Client: The target is a bacterial four helix bundle protein, with this sequence: MKIEKFEGIESWQKAHELARQIYTISNDGPFALGFGLQSQIHQPCVFIMSNIAEVFERGSNKEFIQFLFLAKGSPGDVGTQLYVALAQEYITQQVFSLLSQHVTEISRMISALASYLSSSEMRGAQQ

The starting minibinder is: MSKEEKIHKRLDKAIGRFVNSESLDELIENAEEAIEVAKEGEDREAALQRRMFEIMYSALRKEQEAAQ

Consultant: Every structure here is a computed model, and any gain, loss or preservation of binding is a prediction rather than a measurement.

Client: The first design is Met56→Tyr, in the binder's third helix, where methionine packs against the target's Trp12, Met49 and Ser50. Which way does predicted binding move?

Consultant: Downward. The complex no longer has a reliable modelled arrangement. A flexible methionine can bend to fit among those residues, whereas a broad, rigid ring probably cannot. The starting design remains the current lead.

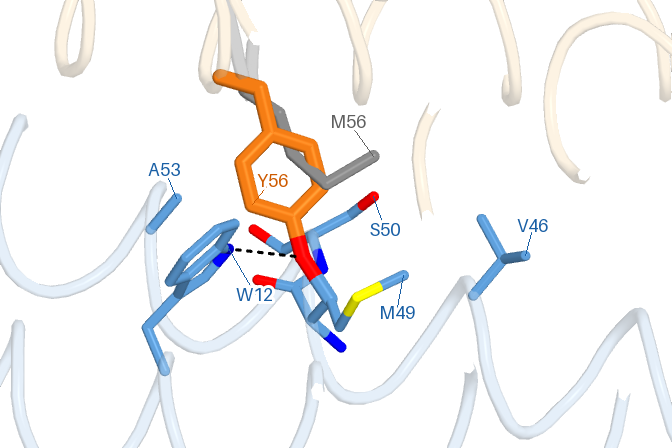
Met56→Tyr near the target's Trp12, Met49 and Ser50, with the old side chain gray, the new one orange and target residues blue. Dashes in these pictures mark polar contacts in a single prediction; the text goes by what most predictions agree on, which may be fewer bonds.

Client: Leu27, in the binder's second helix, rests against the target's Trp12 and His16. Is binding predicted to be better after Leu27→Asp?

Consultant: No, it's worse, and the model cannot place the binder with confidence. Aspartate is short and charged, so it is likely a poor substitute for a greasy side chain covering aromatic rings.

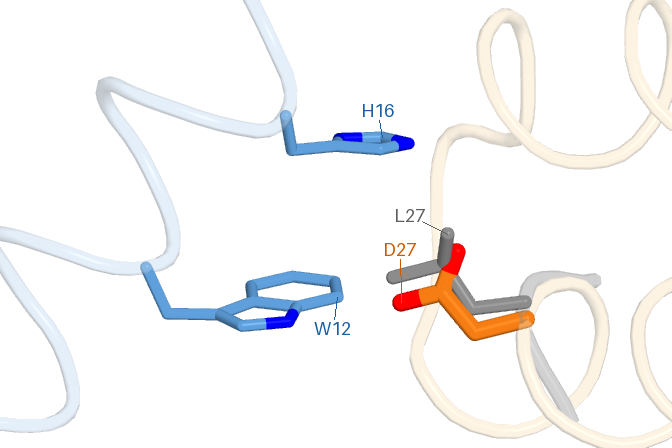
Leu27→Asp beside the target's Trp12 and His16.

Client: Ser58, in the third helix, touches and hydrogen-bonds to the target's Glu57. True or false: the Ser58→Arg variant is predicted to bind less tightly than the current lead.

Consultant: False; it is predicted to bind much more tightly. Arginine lies against Glu57 and forms a salt bridge with it, while the binder's Lys62 gives up its own bridge to that residue. The new charge pairing plausibly outweighs the nearness of the target's own Arg58, which is also positive. This design becomes the current lead.

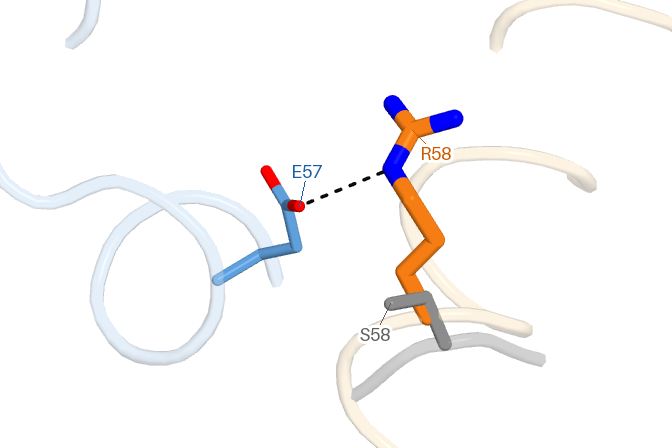
Ser58→Arg beside the target's Glu57.

Client: With that arginine in place, is Leu27→Val harmful or helpful to the modelled complex? The leucine still lies on the target's Trp12 and His16.

Consultant: Harmful. Valine only grazes those rings, and although the binder's Leu60 picks up contact with Trp12, that does not compensate. Valine is hydrophobic but apparently too short for this spot, so leucine stays.

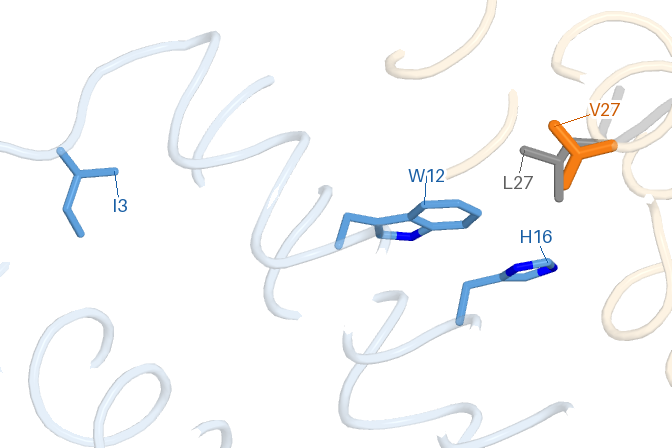
Leu27→Val with the target's Ile3, Trp12 and His16.

Client: For Leu27→Ala, at the same contact with the target's Trp12 and His16, what is the direction of any predicted change?

Consultant: Steeply downward, with no dependable placement of the binder. A lone methyl group presumably leaves a gap where leucine meets the rings, continuing the trend seen with valine.

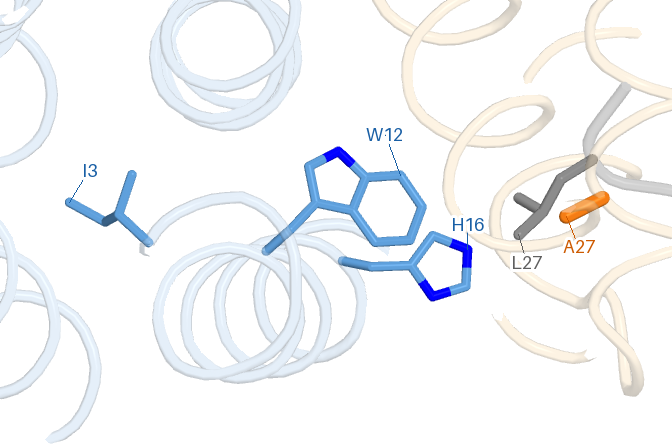
Leu27→Ala with the target's Ile3, Trp12 and His16.

Client: Asp12, in the binder's first helix, hydrogen-bonds to the target's Tyr23 and His42. Does Asp12→Met make predicted binding better?

Consultant: No, far worse. Both hydrogen bonds disappear, and methionine merely brushes Tyr23. This patch seems to need a polar partner for its hydroxyl and imidazole groups, a role methionine fills poorly.

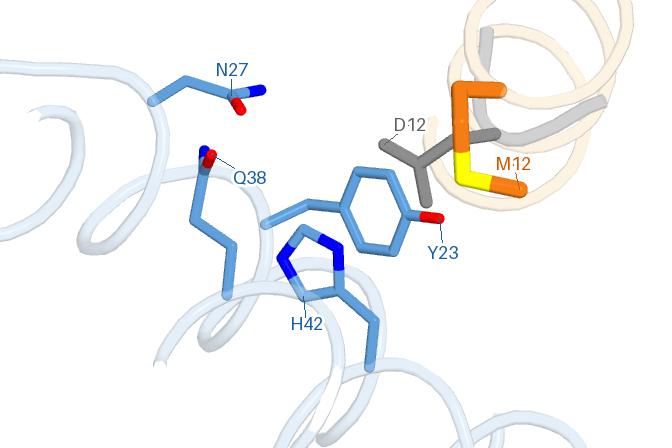
Asp12→Met near the target's Tyr23, Asn27, Gln38 and His42.

Client: Glu45, in the third helix, has no consistent contact with the target in the current lead. True or false: Glu45→Leu loosens binding in the prediction.

Consultant: True, and by a wide margin. The binder shifts on the target, and leucine makes only glancing contact with the target's Gln43. The local contacts don't explain so large a loss, though a polar side chain may suit this edge of the interface better.

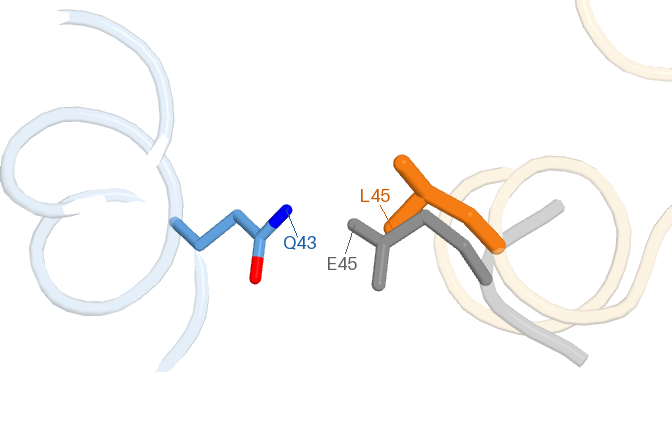
Glu45→Leu near the target's Gln43.

Client: Is Leu27→Met, replacing the leucine that covers the target's Trp12 and His16, expected to harm or help?

Consultant: To harm. Methionine packs against both rings too, so the contacts alone don't account for it. Leucine's branched shape may fit more snugly, with less flexibility to lose on binding. Taken together, the replacements here suggest that shape matters as well as reach and hydrophobicity.

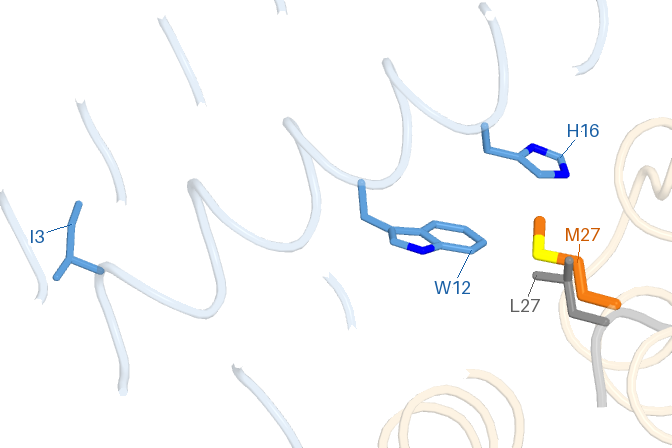
Leu27→Met with the target's Ile3, Trp12 and His16.

Client: Phe18, in the first helix, packs against the target's Trp12 and Met49, and its backbone hydrogen-bonds to the target's His16. Where does Phe18→His take predicted binding?

Consultant: Sharply downward. The backbone bond survives, but the packing against Trp12 and Met49 is gone. Histidine's smaller, more polar ring probably cannot fill this hydrophobic site as phenylalanine does.

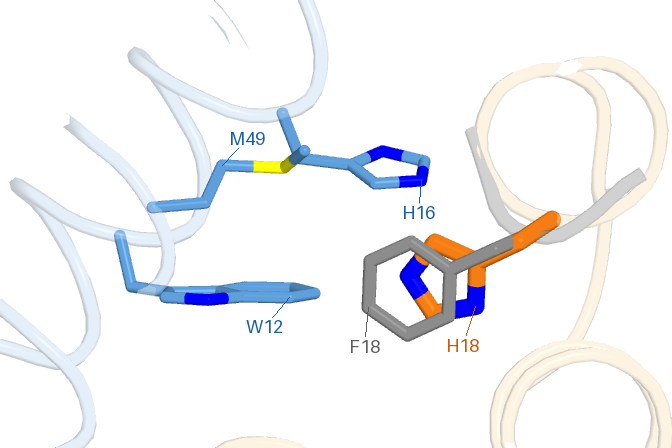
Phe18→His among the target's Trp12, His16 and Met49.

Client: In the current lead, Glu63 lies late in the third helix against the target's Lys5 and Phe6. Is computed binding better after Glu63→Ile, or not?

Consultant: Not better; it's worse. Isoleucine makes no lasting contact with the target, and the return of the salt bridge from the binder's Lys62 to the target's Glu57 does not rescue it. Glutamate's reach, and perhaps its opposite charge to Lys5, may suit this border better.

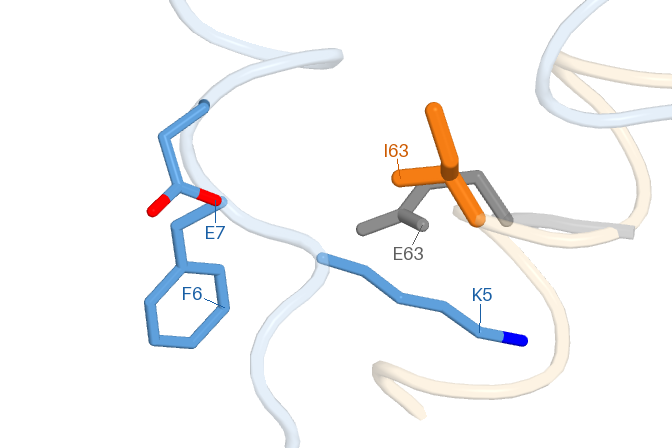
Glu63→Ile near the target's Lys5, Phe6 and Glu7.

Client: Leu60, also in the third helix, touches the target's Phe6 in the current lead. True or false: the Leu60→Tyr variant is expected to bind less tightly.

Consultant: True, much less tightly. Tyrosine packs against the target's Trp12, but the target's His16 loses both its hydrogen bond to the binder's Phe18 backbone and its contact with the binder's Leu27. The larger ring seems to gain its contact by unsettling others.

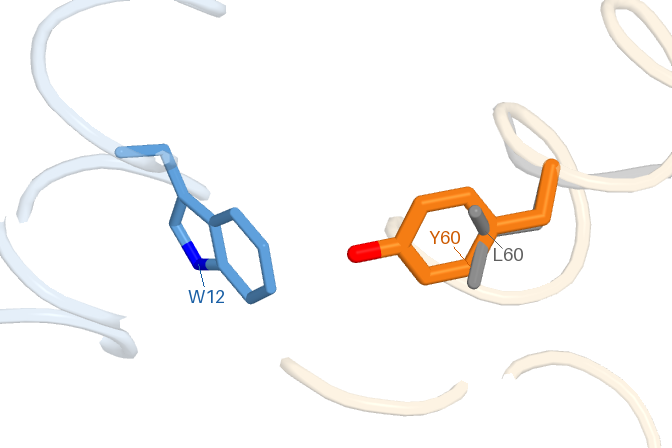
Leu60→Tyr beside the target's Trp12, with the old binder superimposed on the new pose.

Client: Met52, in the third helix, packs against the target's Val46, Phe47 and Ser50. Does Met52→Gln come out as harmful or helpful in the prediction?

Consultant: Very helpful. Glutamine packs against the same residues. The binder's Arg58 keeps its salt bridge to the target's Glu57, but no longer lies against it or sits close to the target's Arg58. Relief of that repulsion cannot be the whole explanation, since it also occurs in several poorer designs. Perhaps glutamine keeps methionine's slender shape while its polar tip is more comfortable near Ser50 and water. This design becomes the current lead, carrying both Ser58→Arg and Met52→Gln.

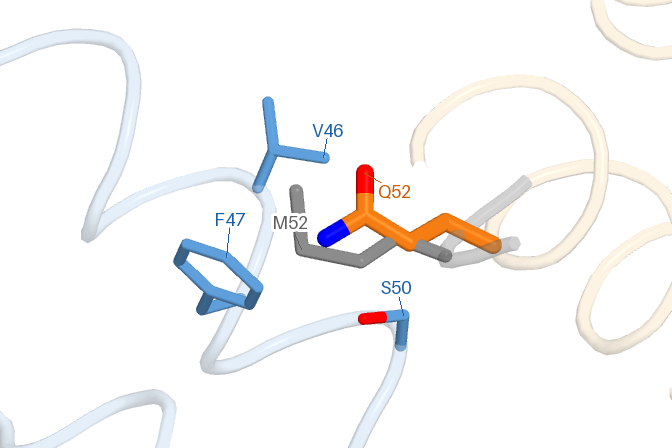
Met52→Gln against the target's Val46, Phe47 and Ser50.

Client: Next door, the binder's Phe53 packs against the target's Val46. In which direction does Phe53→Arg move predicted binding?

Consultant: A long way down, and the models give no trustworthy complex. Arginine puts a charge where a nonpolar ring meets a nonpolar valine. The phenylalanine may also help hold the binder's own helices together.

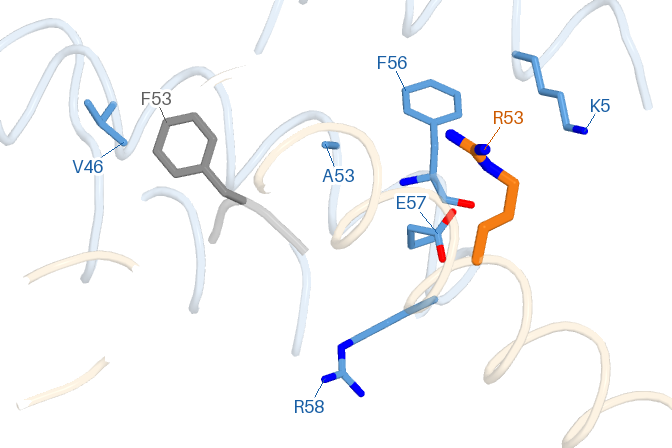
Phe53→Arg with the target's Val46, Ala53, Phe56 and Glu57, the variant superimposed on the earlier design's pose.

Client: Ala67, near the end of the binder's third helix, has no regular contact with the target. Is binding predicted to be better after Ala67→Gln?

Consultant: Not better; essentially unchanged. Glutamine doesn't engage the target either, and both residues are comfortable in a helix, which probably explains the indifference. The current lead keeps alanine.

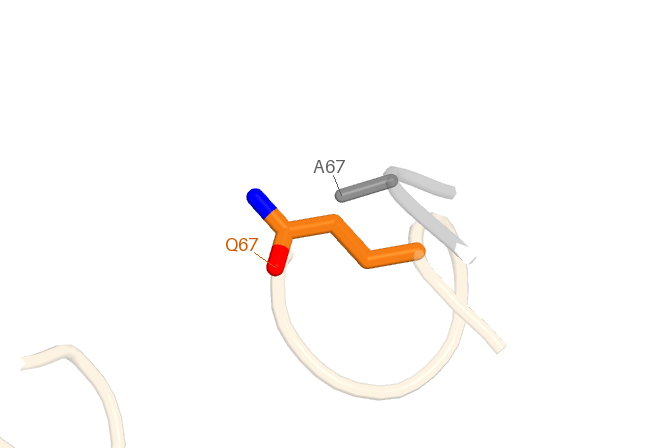
Ala67→Gln, with no target residue close enough to be drawn.

Client: Back to the binder's Asp12 and its hydrogen bonds with the target's Tyr23 and His42. True or false: Asp12→Tyr weakens modelled binding.

Consultant: True, and greatly. Tyrosine packs against Tyr23 but makes neither hydrogen bond, despite having a hydroxyl. Together with the methionine result, this suggests that a compact, well-placed acceptor is worth more here than added bulk.

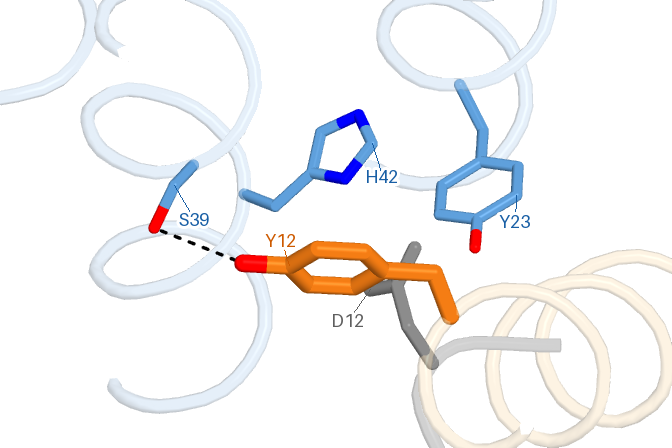
Asp12→Tyr near the target's Tyr23, Ser39 and His42.

Client: Glu22, in the loop after the binder's first helix, just skims the target's Arg20. Is Glu22→Trp predicted to be harmful or helpful?

Consultant: Very harmful. Tryptophan finds no stable contact with the target. Losing so light a touch hardly explains the size of the drop, but glutamate may offer longer-range attraction to Arg20, or suit the loop better than an exposed aromatic ring does.

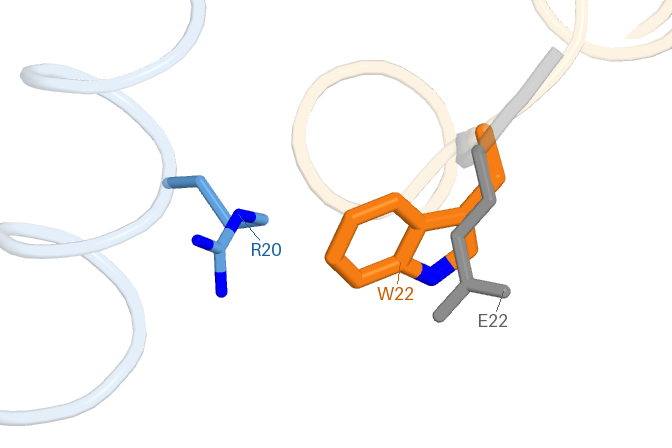
Glu22→Trp near the target's Arg20.

Client: Val19, in the first helix, nestles against the target's Ala19, Arg20 and Tyr23, and its backbone hydrogen-bonds to the target's His16. Which way does predicted binding go with Val19→Arg?

Consultant: Strongly downward, leaving no credible binding position. A long, positive side chain probably struggles to fit a site that holds a compact valine, especially one bordered by Arg20.

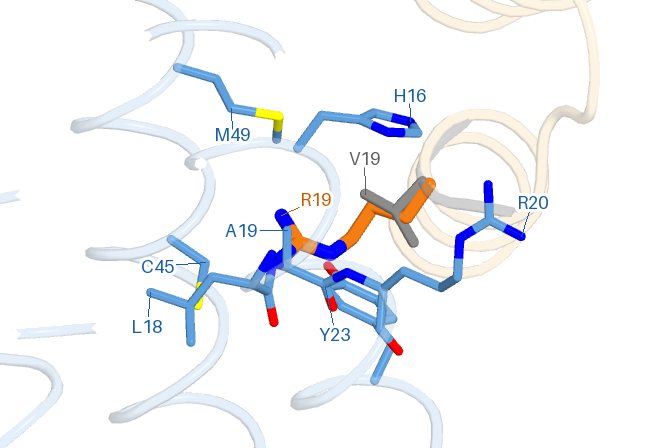
Val19→Arg among the target's His16, Ala19, Arg20 and Tyr23, with the variant superimposed on the earlier design's pose.

Client: And with Val19→His, starting from those same valine contacts, is predicted binding better?

Consultant: No, it's much worse. Histidine keeps the backbone bond to the target's His16 and still touches Ala19, Arg20 and Tyr23, so the list of partners doesn't reveal the problem. Both replacements are larger and more polar than valine, which suggests that the site prefers something small and hydrophobic.

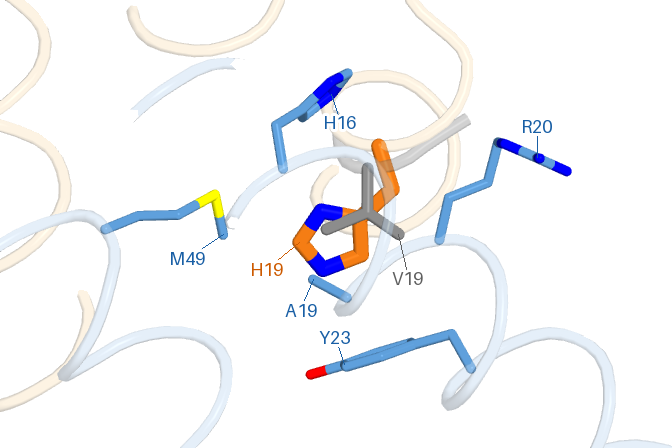
Val19→His among the target's His16, Ala19, Arg20 and Tyr23.

Client: The current lead's Gln52 lies against the target's Val46, Phe47 and Ser50. True or false: the Gln52→Phe variant binds less tightly in the prediction.

Consultant: True, by a large margin, and its position on the target becomes uncertain. Despite the hydrophobic neighbours, a rigid ring seems not to fit where the slimmer methionine and glutamine both do.

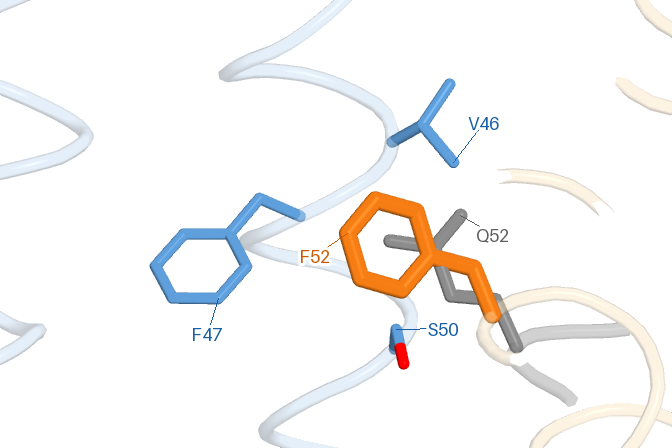
Gln52→Phe beside the target's Val46, Phe47 and Ser50.

Client: Which design is best overall?

Consultant: The one combining Ser58→Arg and Met52→Gln. It is predicted to bind far better than the starting design, and its interface is modelled with confidence. Its sequence is: MSKEEKIHKRLDKAIGRFVNSESLDELIENAEEAIEVAKEGEDREAALQRRQFEIMYRALRKEQEAAQ

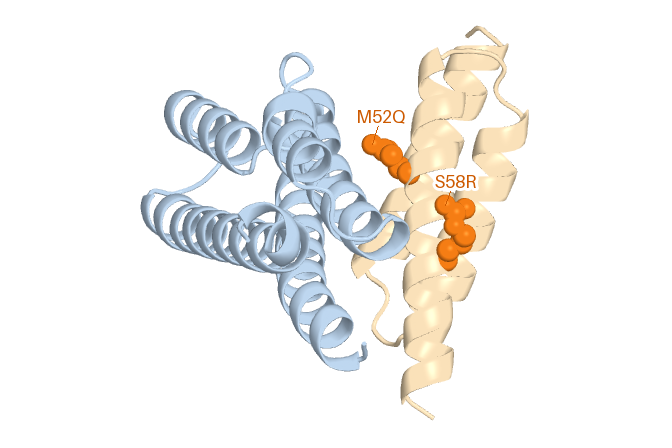
The whole final complex, with the target pale blue, the binder pale orange and the side chains of Met52→Gln and Ser58→Arg as orange spheres.

Client: So what does this target want from a binder?

Consultant: The predictions favor closely fitted hydrophobic side chains around the target's Trp12, His16 and Met49, supplied by the binder's Phe18, Leu27, Met56 and Leu60. They also favor a small nonpolar residue at binder position 19, against the target's Ala19, Arg20 and Tyr23, and phenylalanine at position 53, against the target's Val46. The binder's Ile15 packs on the target's Tyr23, and Ile55 on its Ala53 and Glu54, though neither is tested by a replacement.

Around that core, the models favor specific polar partners: the binder's Asp12 for the target's Tyr23 and His42, its Arg58 for the target's Glu57, and its slender Gln52 across the target's Val46, Phe47 and Ser50. The binder's glutamates at 22, 45 and 63 appear worth keeping, and in the final model Glu45 hydrogen-bonds to the target's Gln43. Position 67 tolerates either alanine or glutamine.

The predictions argue against aromatic rings at binder positions 52, 56 and 60, shorter side chains at 27, and charged or more polar residues at 18, 19, 27 and 53. They also discourage trading the binder's acidic residues along the rim for hydrophobic ones, even where those acids seem to touch very little.